Antibody variants against a DUF5659 protein from Leifsonia

Our target was a DUF5659 domain-containing protein from Leifsonia sp. 71-9, possibly just one domain of it.

Here is its sequence: MTRQEALDIMQNEDLEQFAFFGLPYHPNRVLIYKRGAQWIVENTDERAAPGATRTFVSEEGALDLFVERLRLSAVE

And here is the antibody Fv we started from: VH: EVKLVESEGGLVQPGSSMKFSCTASGFTFSDSYMAWVRQVPGKGLEWVANIANVLDMADYLDSLKSRFIISRDNAKNILYLQMSSLKSEDTATYYCARLDENYTFDYWGQGTTLTVSS VL: DIVMTQSQKFMSTSVGDRVSVTCKASQNVNNYLAWYQQKPGQSPKALIYSASSRASGVPDRFTGSGSGTDFTLTINNVQSEDLAYFCQQFSNQKATFGGGTKLEIK

Structure prediction before any mutation:
Amino acid sequence: MTRQEALDIMQNEDLEQFAFFGLPYHPNRVLIYKRGAQWIVENTDERAAPGATRTFVSEEGALDLFVERLRLSAVE
Amino acid sequence: EVKLVESEGGLVQPGSSMKFSCTASGFTFSDSYMAWVRQVPGKGLEWVANIANVLDMADYLDSLKSRFIISRDNAKNILYLQMSSLKSEDTATYYCARLDENYTFDYWGQGTTLTVSS
Amino acid sequence: DIVMTQSQKFMSTSVGDRVSVTCKASQNVNNYLAWYQQKPGQSPKALIYSASSRASGVPDRFTGSGSGTDFTLTINNVQSEDLAYFCQQFSNQKATFGGGTKLEIK
Repeated sequence: MTRQEALDIMQNEDLEQFAFFGLPYHPNRVLIYKRGAQWIVENTDERAAPGATRTFVSEEGALDLFVERLRLSAVE
Repeated sequence: EVKLVESEGGLVQPGSSMKFSCTASGFTFSDSYMAWVRQVPGKGLEWVANIANVLDMADYLDSLKSRFIISRDNAKNILYLQMSSLKSEDTATYYCARLDENYTFDYWGQGTTLTVSS
Repeated sequence: DIVMTQSQKFMSTSVGDRVSVTCKASQNVNNYLAWYQQKPGQSPKALIYSASSRASGVPDRFTGSGSGTDFTLTINNVQSEDLAYFCQQFSNQKATFGGGTKLEIK
């Protein structure tokens, strides 16, 4: 999905509370960030430890997984 | 060599708007968290806003979020600060800065001065 | 918001002295604490990151210590160019600075 599509979904579905974009790591969040030519999507546990790491060569692919994980967090 | 160059400052009246730009070179701009920090003459530093490297997610000093907009153009390597409804307390030198992986502003521009006076 | 307090706004000192600049956070900031130096007419320069690590090119006469809420920048062998020092924390995607400590060199 595009950047604007992801932002619209996050706002309309109230998903921002499950997301994290900054550093340092925050507990119990879905993270997305850029490192070099790659985008990374991760989850953190209650101790802010990262896991379930996936790496993408495109922002659109990373955003697809990022939004999917945010929606899963909203059900849990 | 990392280099950050802010656009020219100015003297404006209260209620006016102004936009600063900061041209970046010597690093991969699109990978960096960027920020604006201001300094009132003879006083301390005040963080204004920062912008992430994904989704252009921004955070602001709470008192400024209704009037200031940080943005970026990764194709041109430019950071922006749009300021509206300017007040005399916004008079300051504004610095473009890079936020590193150690949560430290490791590079700063030379600064640009905004004066808000009637 | 996390408030960073530098209780000493001005400190009188002499070239060659050892001074300690203090910074107190209103909440635990772990070790996410930086120190900056600013000379007149210049932009701030990073000295210390992660509470105690020196930035590249910074002399070993600058040492950072502390964690949590109480931090100290120790400056050994004060030189005539040592002027103003600011602490800074970053947490929850926001930064805040201390009010600064200015050295008055006699």

The site combined a loop from Phe20 to His26, a strand carrying Ile32 through Arg35, and helical residues including Arg3, Leu7 and Leu63. I'll mark antibody residues HC or LC, for heavy or light chain, numbered sequentially along each; the rest belong to the target. All structures and outcomes here were computed, and none was measured. A script chose the mutations, and each variant was built on and compared with the current lead, the best design up to that point.

Variant 1. We began with HC D31N and HC N53D. HC Asp31 formed a salt bridge with the target's Lys34, which HC Asn53 only grazed. According to the structural model, the pair decreased binding, and we kept the starting design. No reliable pose emerged, so I can't describe new contacts. Losing the salt bridge may have cost more than a nearby aspartate could repay.

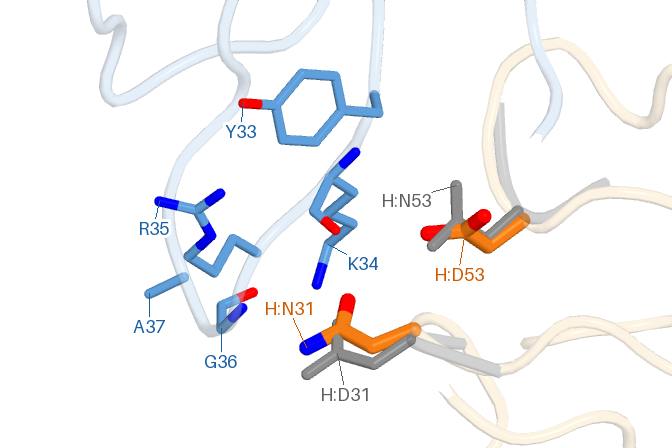
HC D31N and HC N53D are laid onto the earlier pose near the target's Lys34, with old side chains gray, new ones orange and target residues blue. In every panel, a dashed line is a polar contact in that particular model; the discussion ignores those that don't recur across predictions.

Variant 2. Next came HC S30W and HC N53L, replacing small polar residues at the fringe of Lys34. I'd call the pair a predicted loser for binding. Again the model could not place the antibody with confidence. Greasy side chains may be poor neighbors for a charged lysine tip, though either mutation could have been responsible.

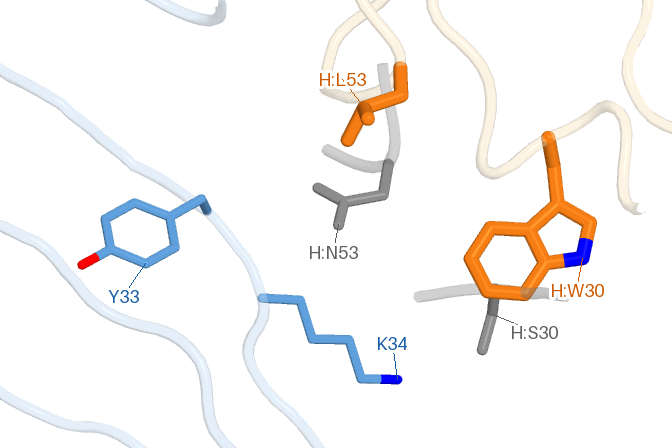
HC S30W and HC N53L are shown with the target's Tyr33 and Lys34.

Variant 3. LC Y32V replaced a tyrosine that rested against the target's Pro24. Under this mutation, the predicted interface became weaker. There was no dependable pose to inspect, but aromatic rings stack well on proline, and a short, branched valine probably could not supply that surface.

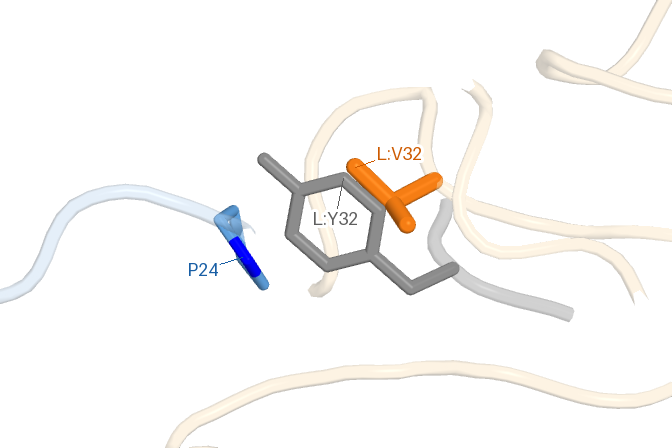
LC Y32V is shown with the target's Pro24.

Variant 4. This one combined HC M57H, HC Y103P and LC Q93N. On the target loop, HC Met57 touched Phe21, HC Tyr103 covered Leu23 and Pro24, and LC Gln93 met Phe20 and Gly22. The new sequence was predicted to bind far more tightly, and all three mutations entered the current lead. HC His57 stayed on Phe21 and HC Pro103 on Leu23, while LC Asn93 lay against Gly22 and hydrogen-bonded to the Leu23 backbone, partly through its own main chain. Across the site, HC Ser30 gained a hydrogen bond to Lys34, HC Asn53 settled against that lysine, and HC Asp31 reached Arg35. Compact residues may have let the antibody sit closer, but this variant alone could not divide the credit.

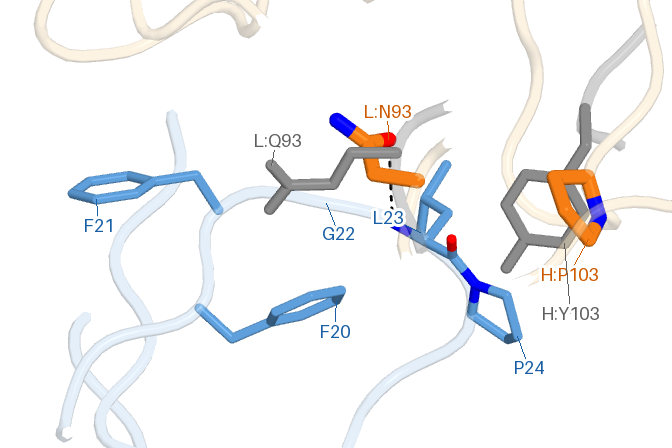
LC Q93N and HC Y103P are shown along the target's Phe20 to Pro24.

Variant 5. Then came HC V54I, LC F90Y and LC N92K. HC Val54 sat on the target's Ile32, Tyr33 and Lys34, LC Phe90 touched Leu23, and LC Asn92 hydrogen-bonded to His26. The computed binding verdict was strongly unfavorable. With no trustworthy pose, I can only suggest that the larger side chains crowded the interface, or that the bond to His26 was missed.

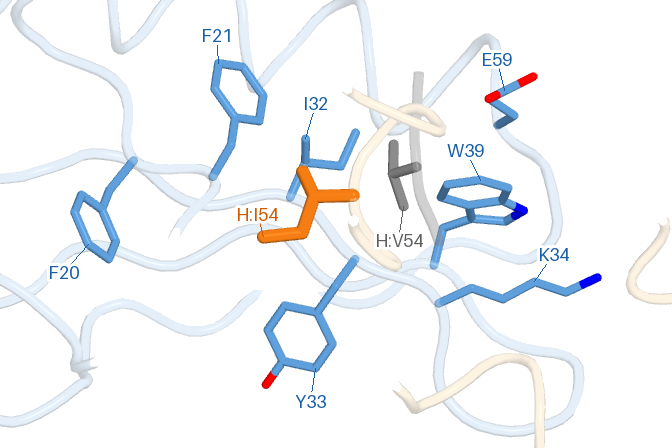
HC V54I is shown with the target's Ile32, Tyr33 and Lys34.

Variant 6. Here the mutations were HC H57Y, LC N93F and LC K94R. HC His57 touched Phe21, LC Asn93 held the Leu23 backbone, and LC Lys94 had no stable partner. According to the structural model, this set decreased binding. HC Tyr57 still met Phe21 and LC Arg94 remained unengaged, but LC Phe93 merely brushed Phe20, and the hydrogen bonds to Leu23 were gone. HC Ser30 also lost its bond to Lys34. A salt bridge gained between HC Asp56 and Arg3 apparently did not compensate.

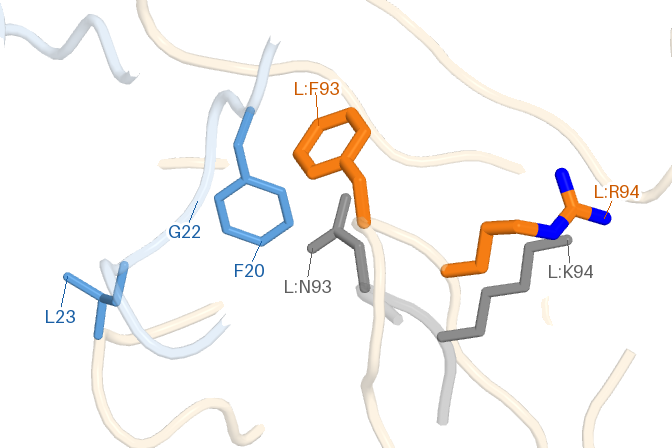
LC N93F and LC K94R are shown with the target's Phe20, Gly22 and Leu23.

Variant 7. Now take HC A52I, LC F90Y and LC S91Y. HC Ala52 skimmed Phe21, LC Phe90 leaned on Leu23, and LC Ser91 lay at the edge of Leu23 and Pro24. I'd call this a predicted loser by a wide margin. HC Ile52 did pack against Phe21 and LC Tyr90 stayed on Leu23, while LC Tyr91 found no lasting contact. However, HC Ser30 let go of Lys34, and HC Asp31 of Arg35 and the Gly36 backbone. Added bulk at the target loop may have disturbed the fit along the strand.

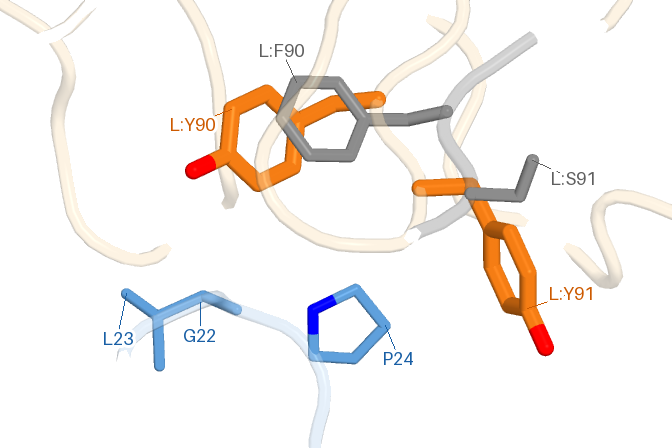
LC F90Y and LC S91Y are shown with the target's Gly22, Leu23 and Pro24.

Variant 8. HC L99I moved the branch point of a side chain that packed against the target's Leu23. Under this mutation, the modelled interface became stronger, and it joined the current lead. HC Ile99 hardly reached Leu23, but HC Pro103 now touched Pro24. Packing was lost between HC Tyr33 and Phe21, and between LC Asn92 and His26. Perhaps isoleucine seated its own loop better, although the contacts alone did not explain the gain.

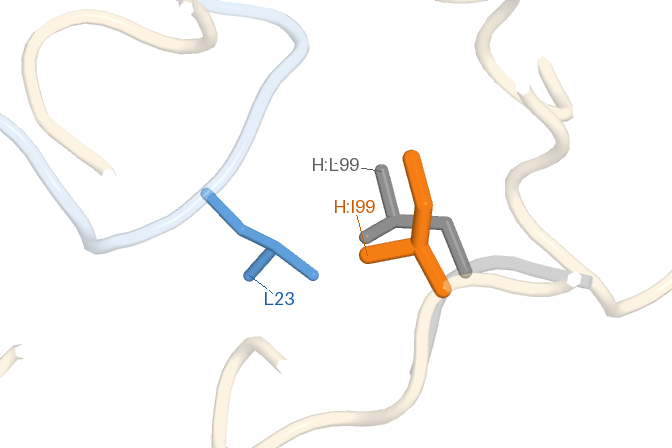
HC L99I is shown with the target's Leu23.

Variant 9. We then had HC D31I, LC Y32N and LC N92G. HC Asp31 paired with Lys34, touched Arg35 and hydrogen-bonded to the Gly36 backbone; LC Tyr32 covered Pro24, and LC Asn92 bonded to His26. This sequence was predicted to bind more loosely. HC Ile31 lay against Lys34 and Gly36 with no polar bonds, and the new LC residues made only glancing contacts. Each mutation removed a plausible anchor, so I can't single one out.

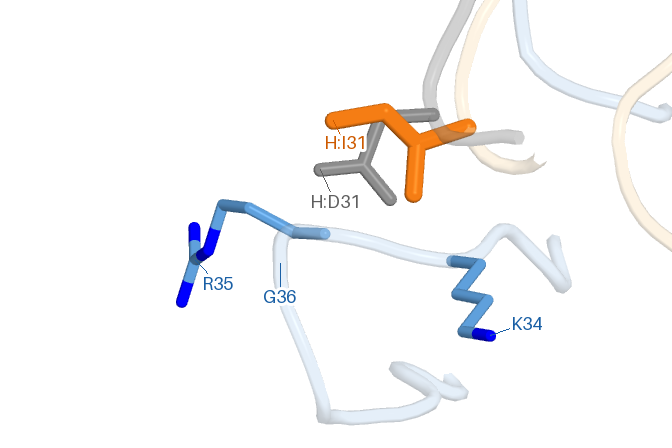
HC D31I is shown with the target's Lys34, Arg35 and Gly36.

Variant 10. HC P103Y restored the original tyrosine where proline now contacted Leu23 and Pro24. Looking at this mutation, the predicted verdict was strongly unfavorable. Tyrosine touched the same residues, but HC Tyr33 and LC Asn93 both left Gly22, and LC Asn93 lost a hydrogen bond to the Leu23 backbone. This isolated proline's value in the current lead. I infer that its small, rigid ring let neighboring residues close around the target loop.

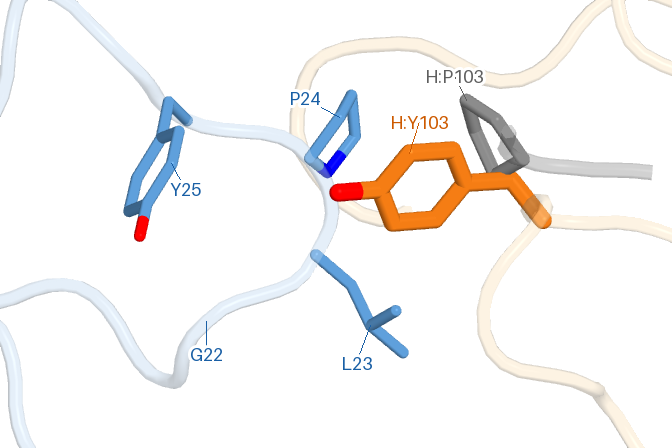
HC P103Y is shown with the target's Gly22 to Tyr25.

Variant 11. HC H57K was paired with HC P103Y, replacing the histidine on Phe21 and the proline on Leu23 and Pro24. According to the structural model, binding decreased sharply. The pose shifted: HC Lys57 formed a salt bridge with the target's Glu16, and HC Tyr103 bonded to the Pro24 backbone. But HC Asp59 came close to the like-charged Glu16, and HC Ser30 and HC Asp31 lost their polar bonds to Lys34. The new bridge looked a poor trade, though tyrosine alone had already been costly.

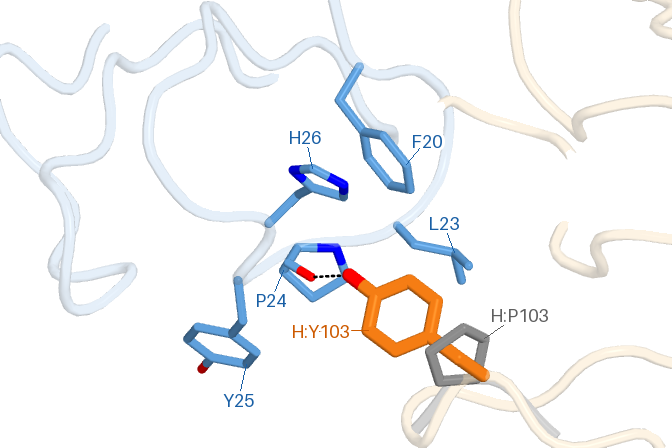
HC P103Y is shown with the target's Phe20 and Leu23 to His26, with the old binder laid onto the new pose.

Variant 12. Consider HC Y33L with HC N53S. HC Tyr33 hydrogen-bonded to the Phe21 backbone and touched Gly22 and Leu23, while HC Asn53 lay along Lys34 and bonded to its backbone. I'd call the pair neutral for predicted binding, and the current lead stayed. HC Leu33 kept only Leu23, HC Ser53 scarcely met Lys34, and HC Ser30 gained packing on that lysine. The lost hydrogen bonds were apparently dispensable here, perhaps because they did little more than replace bonds to water.

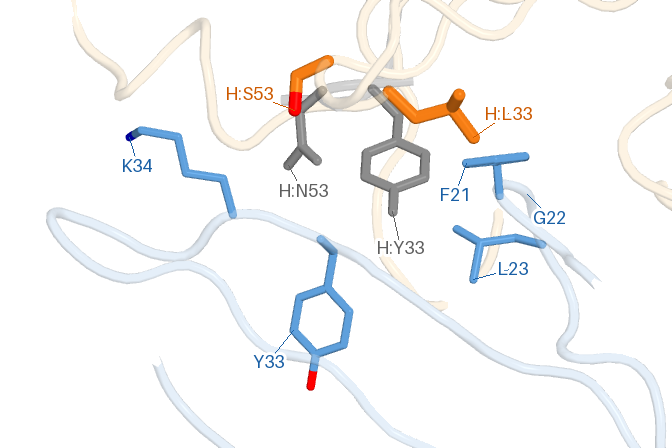
HC Y33L and HC N53S are shown with the target's Phe21 to Leu23, Tyr33 and Lys34.

Variant 13. This combined HC P103Y with LC Y32F, at positions that both touched Pro24. Under these mutations, the computed interface became much weaker. Both new rings kept that contact, but LC Asn93 again left Gly22, and HC Ser30 and HC Asp31 came away from Lys34 and Arg35, respectively. HC Tyr103 could account for the decline, so we learned little about the LC Tyr32 hydroxyl.

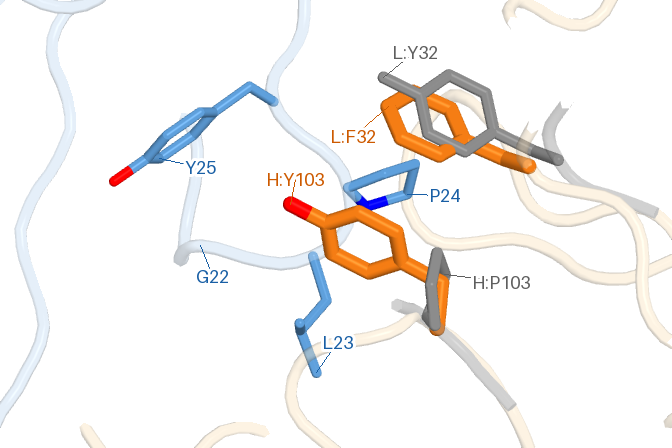
HC P103Y and LC Y32F are shown with the target's Gly22 to Tyr25.

Variant 14. HC H57Y came alone this time, replacing the histidine against Phe21. The sequence containing it was predicted to bind far more loosely. Tyrosine still touched Phe21, and HC Tyr33 regained contact there, but HC Ser30 lost its bond to Lys34, as in variant 6. The larger ring may have nudged the antibody, though such modest contact changes hardly explained so large a drop.

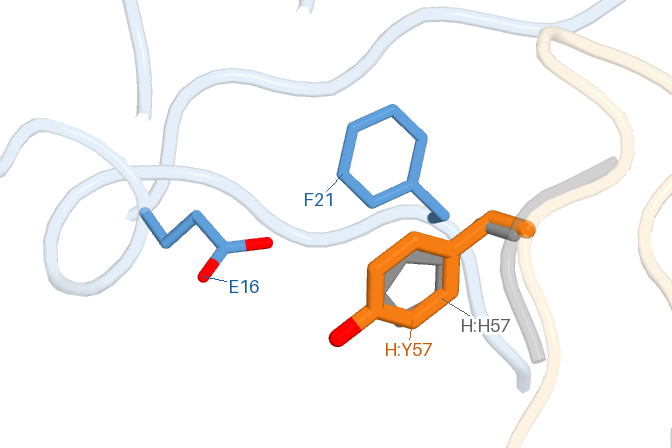
HC H57Y is shown with the target's Glu16 and Phe21.

Variant 15. Next were HC S30D and LC S91T. HC Ser30 hydrogen-bonded to Lys34, and LC Ser91 only brushed Pro24. The predicted binding verdict was favorable, and both mutations entered the current lead. HC Asp30 formed a salt bridge with Lys34 alongside HC Asp31, LC Thr91 lightly touched Leu23 and Pro24, and HC Tyr33 returned to Phe21. Charge pairing was the likeliest explanation, but neither mutation was tested alone.

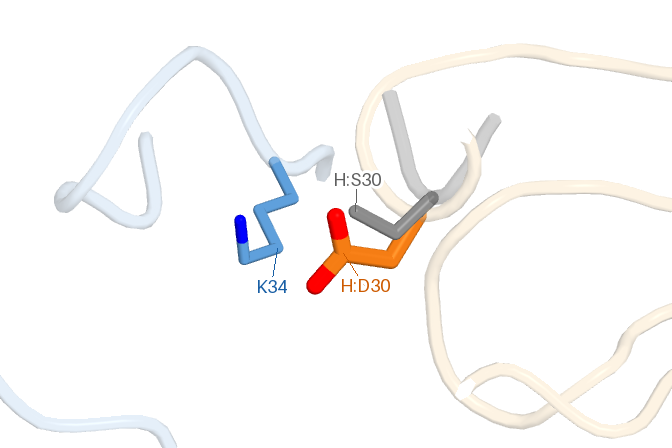
HC S30D is shown with the target's Lys34.

Variant 16. Here we had HC D30F, LC F90D and LC T91V. HC Asp30 paired with Lys34, LC Phe90 pressed on Leu23, and LC Thr91 skimmed Leu23 and Pro24. According to the structural model, these mutations greatly decreased binding. HC Phe30 touched Lys34 without balancing its charge, LC Asp90 and LC Val91 barely reached the target loop, and LC Asn93 lost its main-chain bond to Leu23. Removing a charge beside lysine and adding one beside leucine probably both hurt.

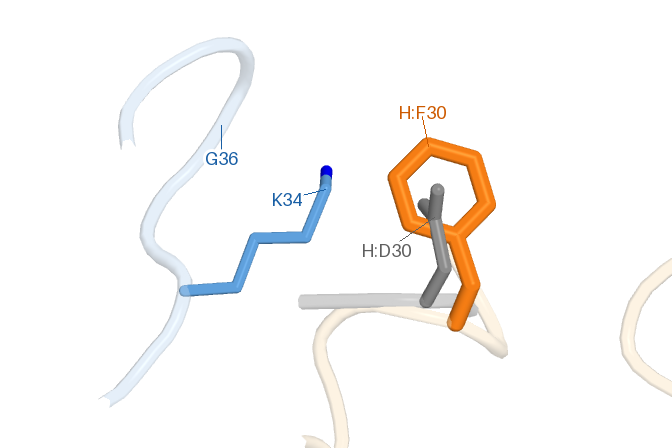
HC D30F is shown with the target's Lys34 and Gly36.

The best design overall was therefore variant 15, carrying HC S30D, M57H, L99I and Y103P with LC S91T and Q93N. It was predicted to bind far better than the start, with a confidently modelled interface.

Here is its sequence: VH: EVKLVESEGGLVQPGSSMKFSCTASGFTFDDSYMAWVRQVPGKGLEWVANIANVLDHADYLDSLKSRFIISRDNAKNILYLQMSSLKSEDTATYYCARIDENPTFDYWGQGTTLTVSS VL: DIVMTQSQKFMSTSVGDRVSVTCKASQNVNNYLAWYQQKPGQSPKALIYSASSRASGVPDRFTGSGSGTDFTLTINNVQSEDLAYFCQQFTNNKATFGGGTKLEIK

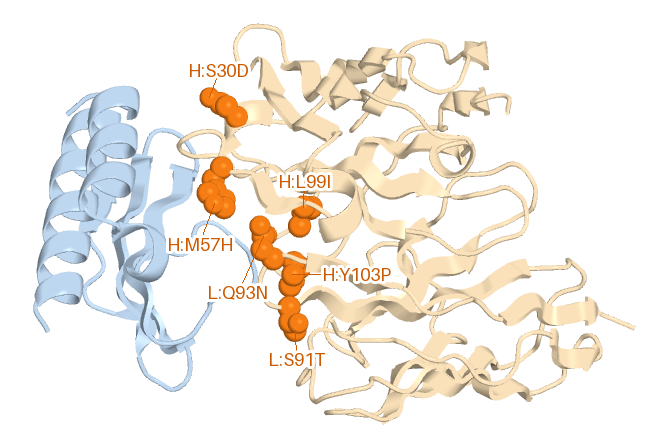
The whole final complex shows the target in pale blue, the antibody in pale orange and side chains that differ from the start as orange spheres.

So what did this target want? At Lys34, the predictions favored acidic partners, with aspartates at HC 30 and 31. Beside them, HC Val54 covered the strand and HC Leu55 lay among Arg3, Leu7, Phe21 and Leu63, although that leucine was never varied.

Along Phe20 to His26, they favored a close fit: proline at HC 103, isoleucine at HC 99, histidine against Phe21 at HC 57, and asparagine at LC 93 bonding to the Leu23 backbone. The best design also kept aromatic rings at LC 32 for Pro24 and LC 90 for Leu23, and asparagine at LC 92 for His26. HC 33 and 53 tolerated leucine and serine together.

The clearest things to avoid were tyrosine at HC 103 or HC 57 and valine at LC 32, each tested alone. With less certainty, because other mutations came along, the predictions also argued against replacing LC Phe90 or putting hydrophobic side chains at HC 30 and 31, where the target presented a positive charge.